# A nanobody on the strands of a PepSY domain

The surface we are looking at belongs to a PepSY domain-containing protein from Streptomyces. The nanobody covered a set of strands where leucine, phenylalanine, valine and tryptophan lay among acidic side chains, and it reached out to the neighbouring loops and the start of a helix.

The target sequence: MRRIDSEQARQIVESGQVMPREELERIAAARHPARQDVLGFEYGEDETAPGRYRFAVEVEDAAGVVWWIELNAHTGEILEEDNSANR

The starting nanobody: QVQLVESGGGLVQAGGSLRLSCAASGSDLSKYAVGWYRQAPGKQRELVAAIMGYRIKKYADSVKGRFTISRGNAKNTVYLQMNSLSVEDTAVYYCAAGPIKDVDDISNEDLIDYWGQGTQVTVSS

In silico complex, binder last:
């Protein structure tokens, strides 16, 4: 996914095209419920499908494992997740 | 309170590489957005690179493809790997940290809580 900047993200959220950040973060944090410590987030656009947006977020669980989670920004569906065991 | 200490600066020939380190005391850095700024003599300080978490990164156009920001295995360290250096990269490099969750906000210096002392990088031709 190609990152879009905060102003572009605000515009697509206000237009109703995608879910707001807080809802997408809540879905990601619920996936790893031991601790919901959001480290950062970004919106992006699918490089091969203009107008299809994703939301990526990093969360740290209570055991210190960092999860990278990509969601469909339109629906909140988790598309991809990955972790680091070295935390 | 967090104290940031930069290291790894020095004199290097054009085309060479350096790795800068930013180490924190008092708290881990993984919960902070961390940025590298630089200031050349007579110029405004500029954002060079920023990282949030481990994978959300931003680079100034002038350094894309040459510089890489990363977090160390220890939660209190951030690195800036600088490759293909040129004289235009000569500056004092500063580590900066703030409780920022949108990487675009790190270029707003008002949101930075902690600054390092800086480390000099000098690239000779």
């Amino acid at each position: 996914m190609r990152r879009i900047d905060s102003e572009q993200a605000r515009q697509i959220v206000e237009s109703g095209q995608v879910m707001p950040r807080e809802e997408l973060e809540r879905i990601a944090a619920a996936r790893h419920p031991a601790r919901q410590d959001v480290l950062g987030f970004e919106y992006g656009e699918d490089e091969t499908a203009p107008g299809r947006y994703r939301f990526a977020v990093e969360v740290e669980d209570a055991a210190g494992v960092v999860w990278w989670i990509e969601l469909n920004a339109h629906t909140g569906e988790i598309l991809e997740e990955d972790n680091s065991a070295n935390r | 309170q967090v104290q940031l200490v930069e290291s790894g600066g020095g004199l290097v020939q054009a085309g060479g590489s350096l790795r800068l380190s930013c180490a924190a005391s008092g708290s881990d850095l993984s919960k902070y957005a961390v940025g590298w700024y630089r200031q050349a003599p007579g110029k405004q300080r500029e954002l060079v690179a920023a990282i949030m978490g481990y994978r959300i990164k931003k680079y100034a156009d002038s350094v894309k493809g040459r510089f890489t920001i990363s977090r160390g295995n220890a939660k209190n360290t951030v690195y800036l790997q600088m490759n293909s250096l040129s004289v235009e990269d000569t500056a004092v490099y500063y580590c900066a940290a703030g409780p920022i969750k949108d990487v675009d906000d790190i270029s707003n210096e008002d949101l930075i809580d902690y600054w390092g002392q800086g480390t000099q990088v000098t690239v000779s031709s």

All structures and binding effects here came from computation, and none was measured. Residues are numbered sequentially along each chain, without an antibody numbering scheme.

At the start, the binder's CDR2 loop lay across the strands, around target G40, E58 and W68. Its CDR3 loop reached target F41, R3 and S6, and its framework residue K75 paired with target E60. Each round made one replacement in the working design, meaning the best nanobody so far, and was judged against it.

## CDR2 on the strands

Round 1 replaced M with E at position 52, and the result was a large predicted loss. Binder M52 had rested on target G40, whereas the glutamate variant could not be placed reliably on the target. Glycine leaves the strand's backbone exposed, and burying a charge there, close to target E58, was probably costly. The methionine stayed.

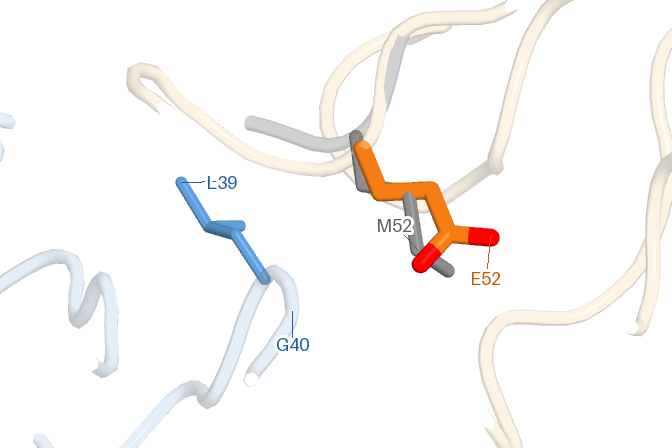
M to E at position 52, laid onto the earlier pose, with the old side chain gray, the new one orange and target L39 and G40 blue. Each close-up shows one of several predicted models, with close polar atoms joined by dashes; the text counts only contacts that most of the models share.

In round 2, R to E at position 55 brought a predicted loss. Binder R55 had lain against target E58, W68 and D82, with a salt bridge to D82 and a backbone hydrogen bond to E58. Glutamate kept the E58 and W68 contacts and reached target R87, but lost D82, while CDR3 lost some packing on target R3 and D5. The missing salt bridge plausibly contributed, and arginine was retained.

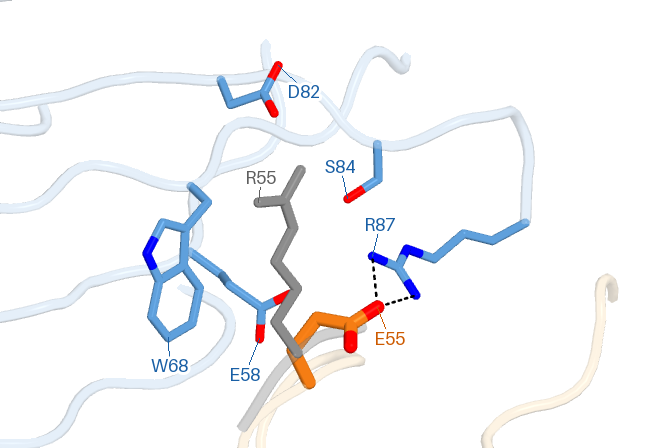
R to E at position 55, with target E58, W68, D82 and R87.

## Behind the contact surface

Round 3, Y to L at position 32, left predicted binding about the same. Neither side chain at this CDR1 position made steady contact with the target, which may explain why the aromatic ring was dispensable. Binder D104 lost its packing against target D5 at no evident cost. The working design kept its tyrosine.

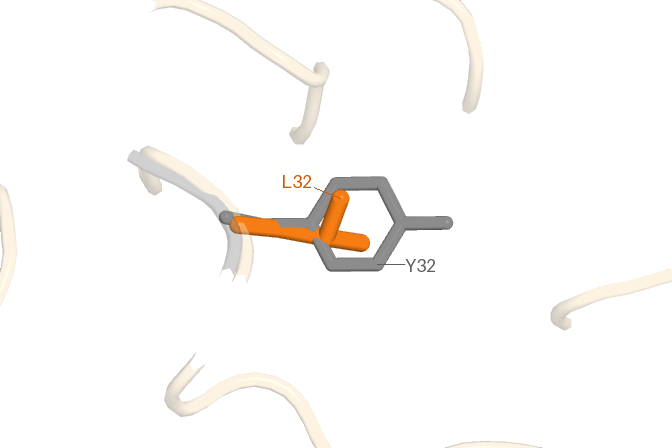
Y to L at position 32, with no target residue near enough to draw.

G to V at position 98, in round 4, produced a predicted loss and was set aside. Neither residue at this CDR3 position held a target contact, yet the pose shifted. Binder K101 lost its hydrogen bonds to the backbone of target V38 and F41, and binder R55 stopped packing against target D82. Glycine may have allowed a loop shape that a branched side chain could not fit.

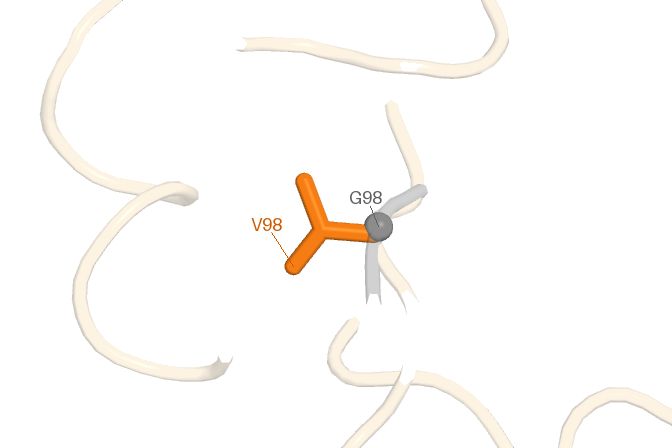
G to V at position 98, with the old binder laid onto the new pose and no target residue near enough to draw.

## Beside target W68 and D82

Round 5 tried R to S at position 55 and gave a large predicted loss. Where arginine had engaged target E58, W68 and D82, the serine variant had no dependable pose to inspect. Serine is short and uncharged, so it presumably supplied neither the packing nor the salt bridge. Arginine remained.

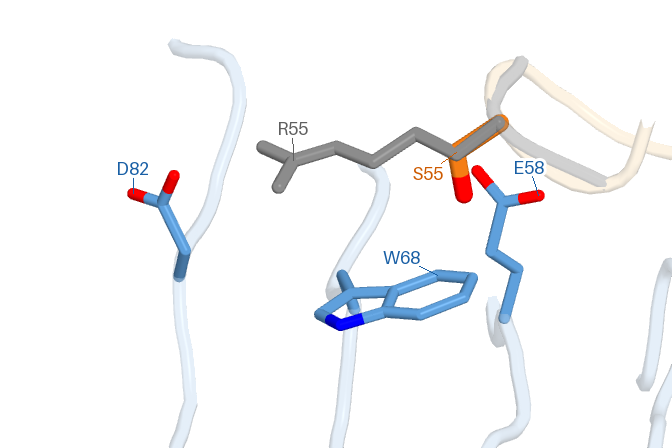
R to S at position 55, laid onto the earlier pose, with target E58, W68 and D82.

## CDR1 and target L39

In round 6, S to I at position 30 yielded a predicted gain. Serine had only grazed target L39 and E60, whereas isoleucine settled against L39. Elsewhere, binder K75 gained a hydrogen bond to the backbone of target G64, and binder K101 lost one to target V38. Covering the leucine with a nonpolar partner was the likely benefit, and this variant became the working design.

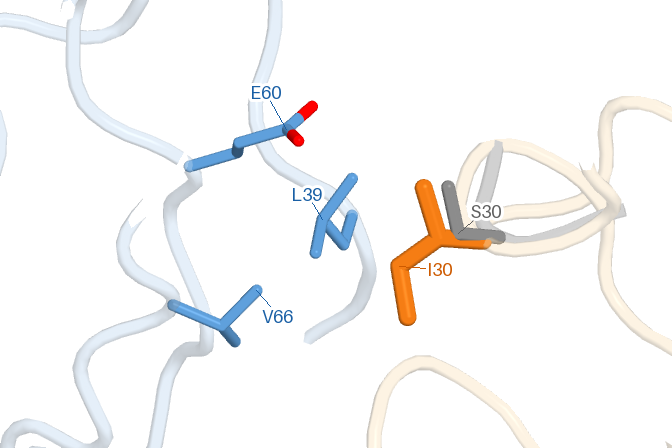
S to I at position 30, with target L39, E60 and V66.

Round 7 followed with I to L at position 30, and the prediction was essentially unchanged. Leucine also lay against target L39, and the hydrogen bond from binder K101 to target V38 returned. The site appeared to accept either branching pattern in a hydrophobic side chain of this size. Isoleucine was carried forward.

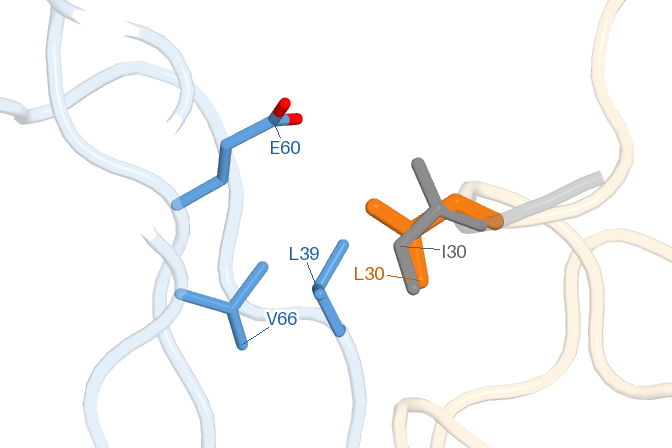
I to L at position 30, with target L39, E60 and V66.

Next door, round 8 made the replacement K to R at position 31, for a predicted gain. Lysine had brushed target L39, and arginine brushed both L39 and Q36. Its broad guanidinium group offers more ways to meet a polar loop, but such light contacts did not really explain the result. R31 joined I30 in the working design.

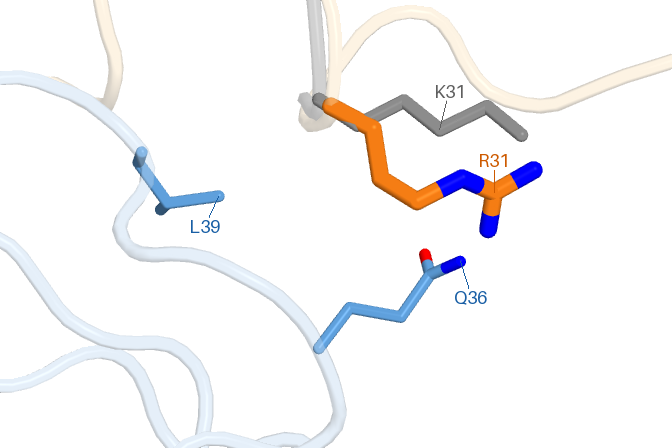
K to R at position 31, with target Q36 and L39.

## CDR2 around target E58

R to N at position 55, in round 9, led to a large predicted loss and was dropped. Asparagine preserved the backbone hydrogen bond to target E58 and the contact with W68, and even added a hydrogen bond to E58. However, the salt bridge to target D82 disappeared, and binder Y54 left target A85. A short, neutral amide apparently could not stand in for arginine.

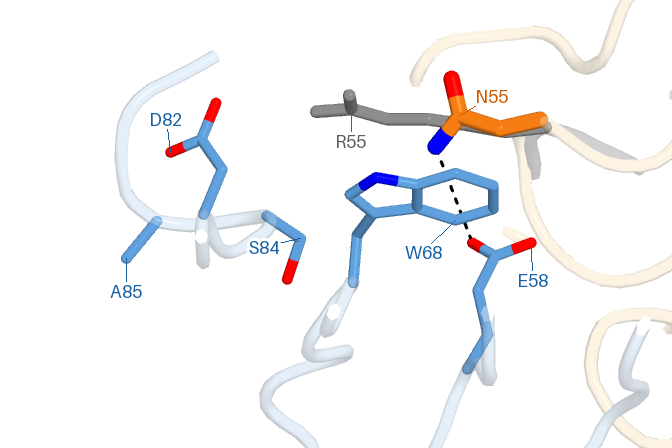
R to N at position 55, with target E58, W68, D82 and A85.

Round 10 changed G to T at position 53, and the predicted loss was large. Glycine had sat lightly by target L39 and E58. Threonine pressed against target L39 and V66 and made a backbone hydrogen bond to E58, while binder Y54 gained contacts with target W68 and D82. But binder I30, Y54 and I56 lost their packing on target L39, A85 and G40, respectively. The added bulk seems to have made new contacts by displacing more useful ones, so glycine stayed.

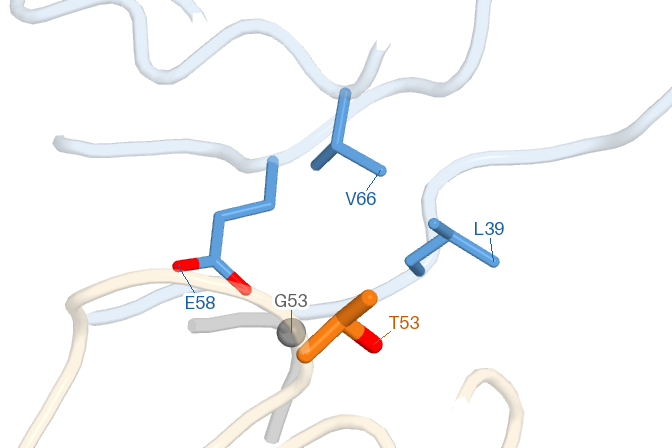
G to T at position 53, with target L39, E58 and V66.

With Y to D at position 54, round 11 returned a predicted loss. Tyrosine had covered target V66 and A85. Aspartate kept V66 and the backbone hydrogen bond to target E58, but gave up A85 and put a negative charge near E58. Repulsion and a smaller contact surface probably outweighed gains elsewhere, including a salt bridge from binder K101 to target D37. Tyrosine was kept.

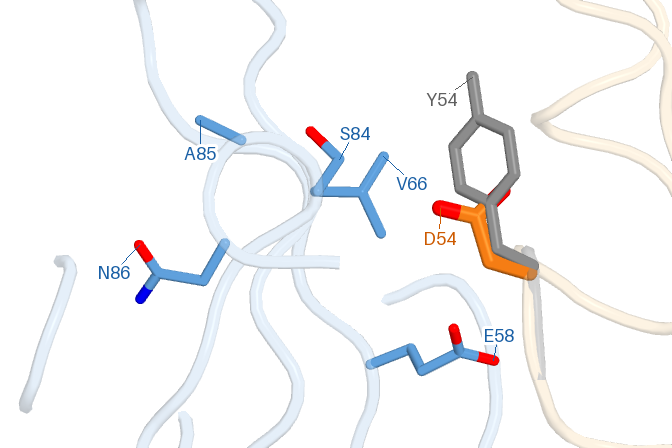
Y to D at position 54, with target E58, V66 and A85.

## CDR3 near target L39

Round 12, I to S at position 100, came out as a predicted loss and was not adopted. Isoleucine had made glancing contact with target L39, and serine made no steady contact at all. Binder K58 also came near the like-charged target R3, and binder K75 lost its bond to target G64. The isoleucine may have helped seat CDR3, though its own contact was too faint to settle that.

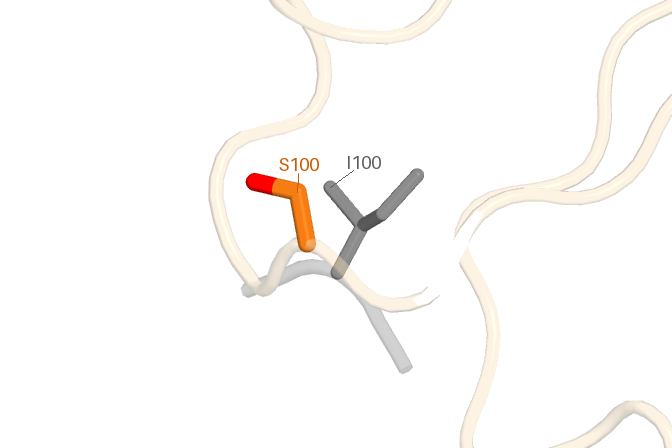
I to S at position 100, with no target residue near enough to draw.

## CDR2 from target W68 to G40

In round 13, R to I at position 55 caused a large predicted loss. Arginine's contacts with target E58, W68 and D82 gave way to a complex too uncertain to interpret. A hydrophobic residue might seem a reasonable neighbour for tryptophan, but isoleucine is short, branched and unable to pair with aspartate, any of which could have mattered. The working design stood.

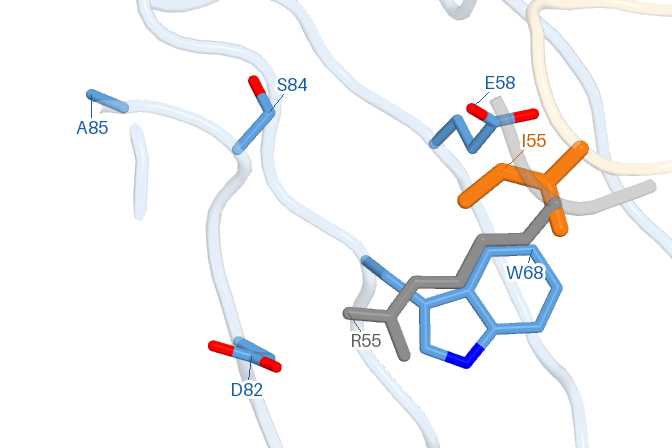
R to I at position 55, laid onto the earlier pose, with target E58, W68 and D82.

Round 14 tested R to L at position 55, again with a large predicted loss. Leucine kept the backbone bond to target E58 and lay against target W68 and R87, but offered nothing to D82. Binder Y54, I56 and K101 also lost packing on target A85, W68 and D37, respectively. Touching the tryptophan was apparently not enough, and arginine stayed.

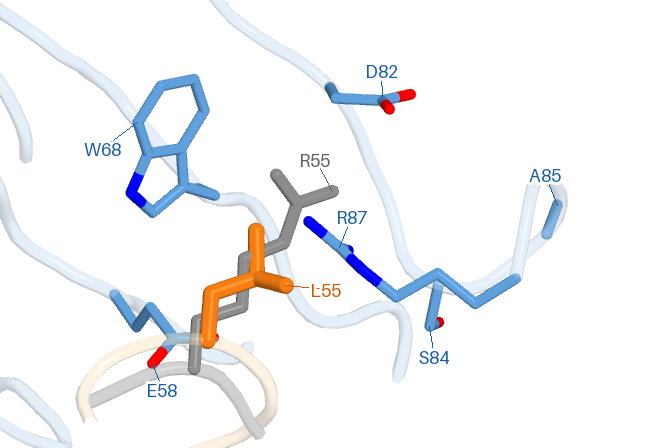
R to L at position 55, with target E58, W68, D82 and R87.

M to A at position 52 gave round 15 a predicted gain. Methionine had leaned on target G40, while alanine only skimmed target L39, G40 and E58, and binder K75 lost its bond to target G64. Those contacts offered no clear reason for a gain. One reading, which also fits the glutamate result, is that this spot over the strand suited a small, uncharged residue. A52 entered the working design.

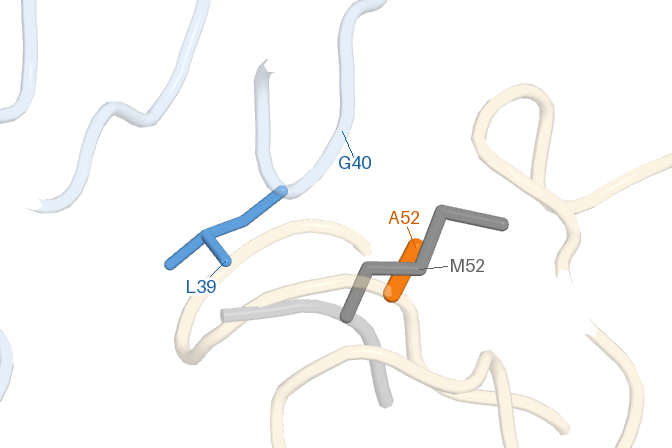
M to A at position 52, with target L39 and G40.

## Toward target R3 and E42

Round 16 replaced K with D at position 57, at a predicted loss. Both residues made only marginal contact with target R3, so charge alone might have favored aspartate. Elsewhere, binder R55 came close to the positive target R87, and binder Y54 lost its contact with target N86. The cost may therefore have been indirect, through the seating of CDR2. Lysine was retained.

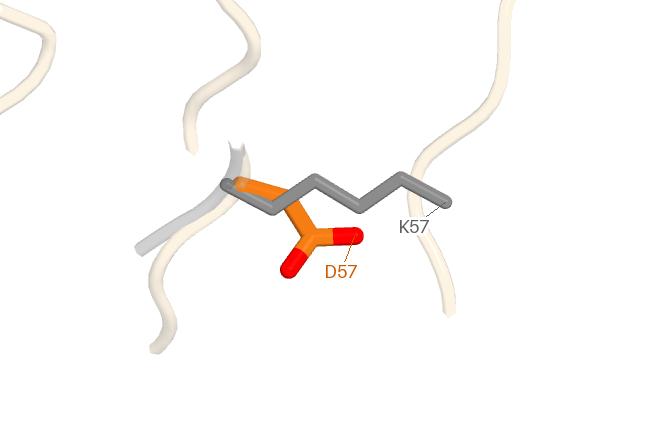
K to D at position 57, with no target residue near enough to draw.

In round 17, I to S at position 56 made no appreciable difference to predicted binding. Isoleucine had nestled among target G40, F41, E42 and W68, and serine exchanged that packing for a hydrogen bond to E42. Binder R31 and K57 also gained hydrogen bonds to target D37 and R3, respectively. Polar contacts seem to have balanced the lost packing, and the working design kept isoleucine.

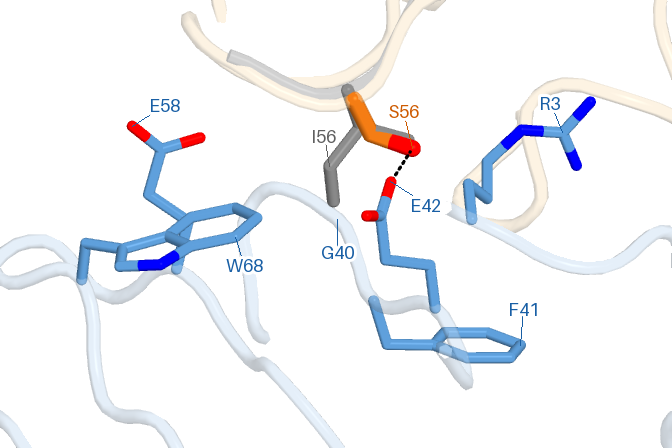
I to S at position 56, with target R3, G40, F41, E42 and W68.

## CDR3 away from the target

N to R at position 108, in round 18, left the prediction level. Neither residue had a steady partner on the target, probably the reason a longer, charged side chain mattered so little. Binder R31 and Y54 lost packing on target Q36 and N86, respectively, without evident penalty. The replacement was not carried forward.

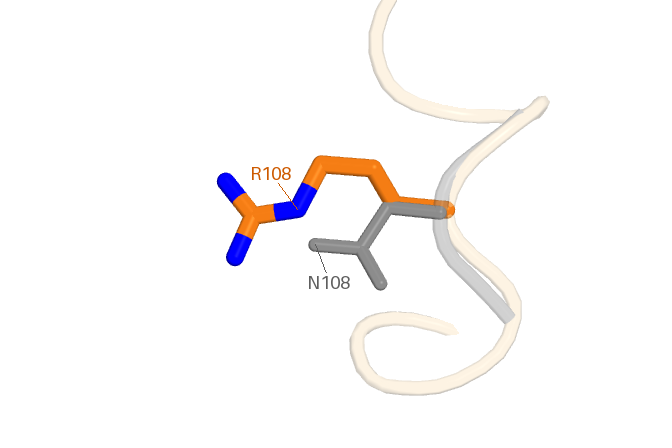
N to R at position 108, with no target residue near enough to draw.

## The whole interface

The best design in the series was the one from round 15, carrying S to I at position 30, K to R at position 31 and M to A at position 52. Together these gave a large predicted gain over the start, with a confidently modelled interface.

Its sequence: QVQLVESGGGLVQAGGSLRLSCAASGSDLIRYAVGWYRQAPGKQRELVAAIAGYRIKKYADSVKGRFTISRGNAKNTVYLQMNSLSVEDTAVYYCAAGPIKDVDDISNEDLIDYWGQGTQVTVSS

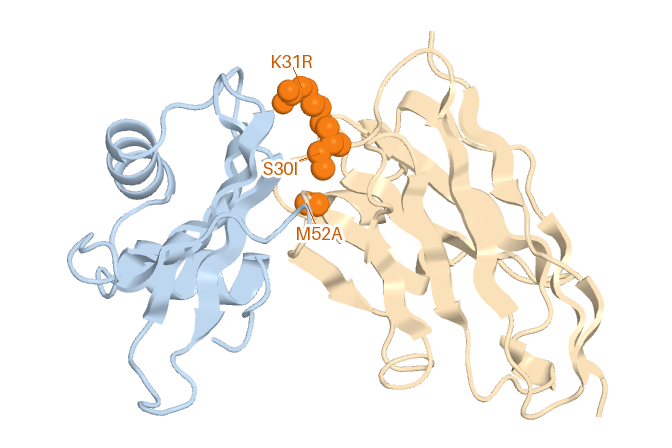
The final complex, with the target pale blue, the binder pale orange and the side chains that differ from the start as orange spheres.

So what did this target want from a binder? Above all, the predictions favored arginine at binder position 55, lying against target W68 and pairing with D82. Every alternative tried there brought a predicted loss. Glutamate cost less than the neutral replacements, however, so charge alone did not explain the preference.

Around that arginine, the predictions favored small binder residues at positions 52 and 53, alanine and glycine, and a tyrosine at 54 spread over target V66, A85 and N86. Binder position 56 accepted either isoleucine's packing or serine's hydrogen bond. In CDR1, they favored isoleucine or leucine at 30 against target L39, and arginine at 31, which in the final model bonded to target Q36 and paired with E60, despite the nearby positive R35.

CDR3 held the other side, with binder K101 along target D37, V38 and F41, binder D102 on target S6 and F41, and binder D104 on target R3, D5 and S6. These residues were never replaced, nor was framework K75 opposite target E60, so their importance rested on modelled contacts alone.

The predictions argued against acidic residues at binder positions 52, 54, 55 and 57, against branched side chains in place of the glycines at 53 and 98, and against trading isoleucine for serine at 100. They favored a binder that covered the target's nonpolar patches, met its acids with positive charge, and stayed compact where CDR2 crossed the strands.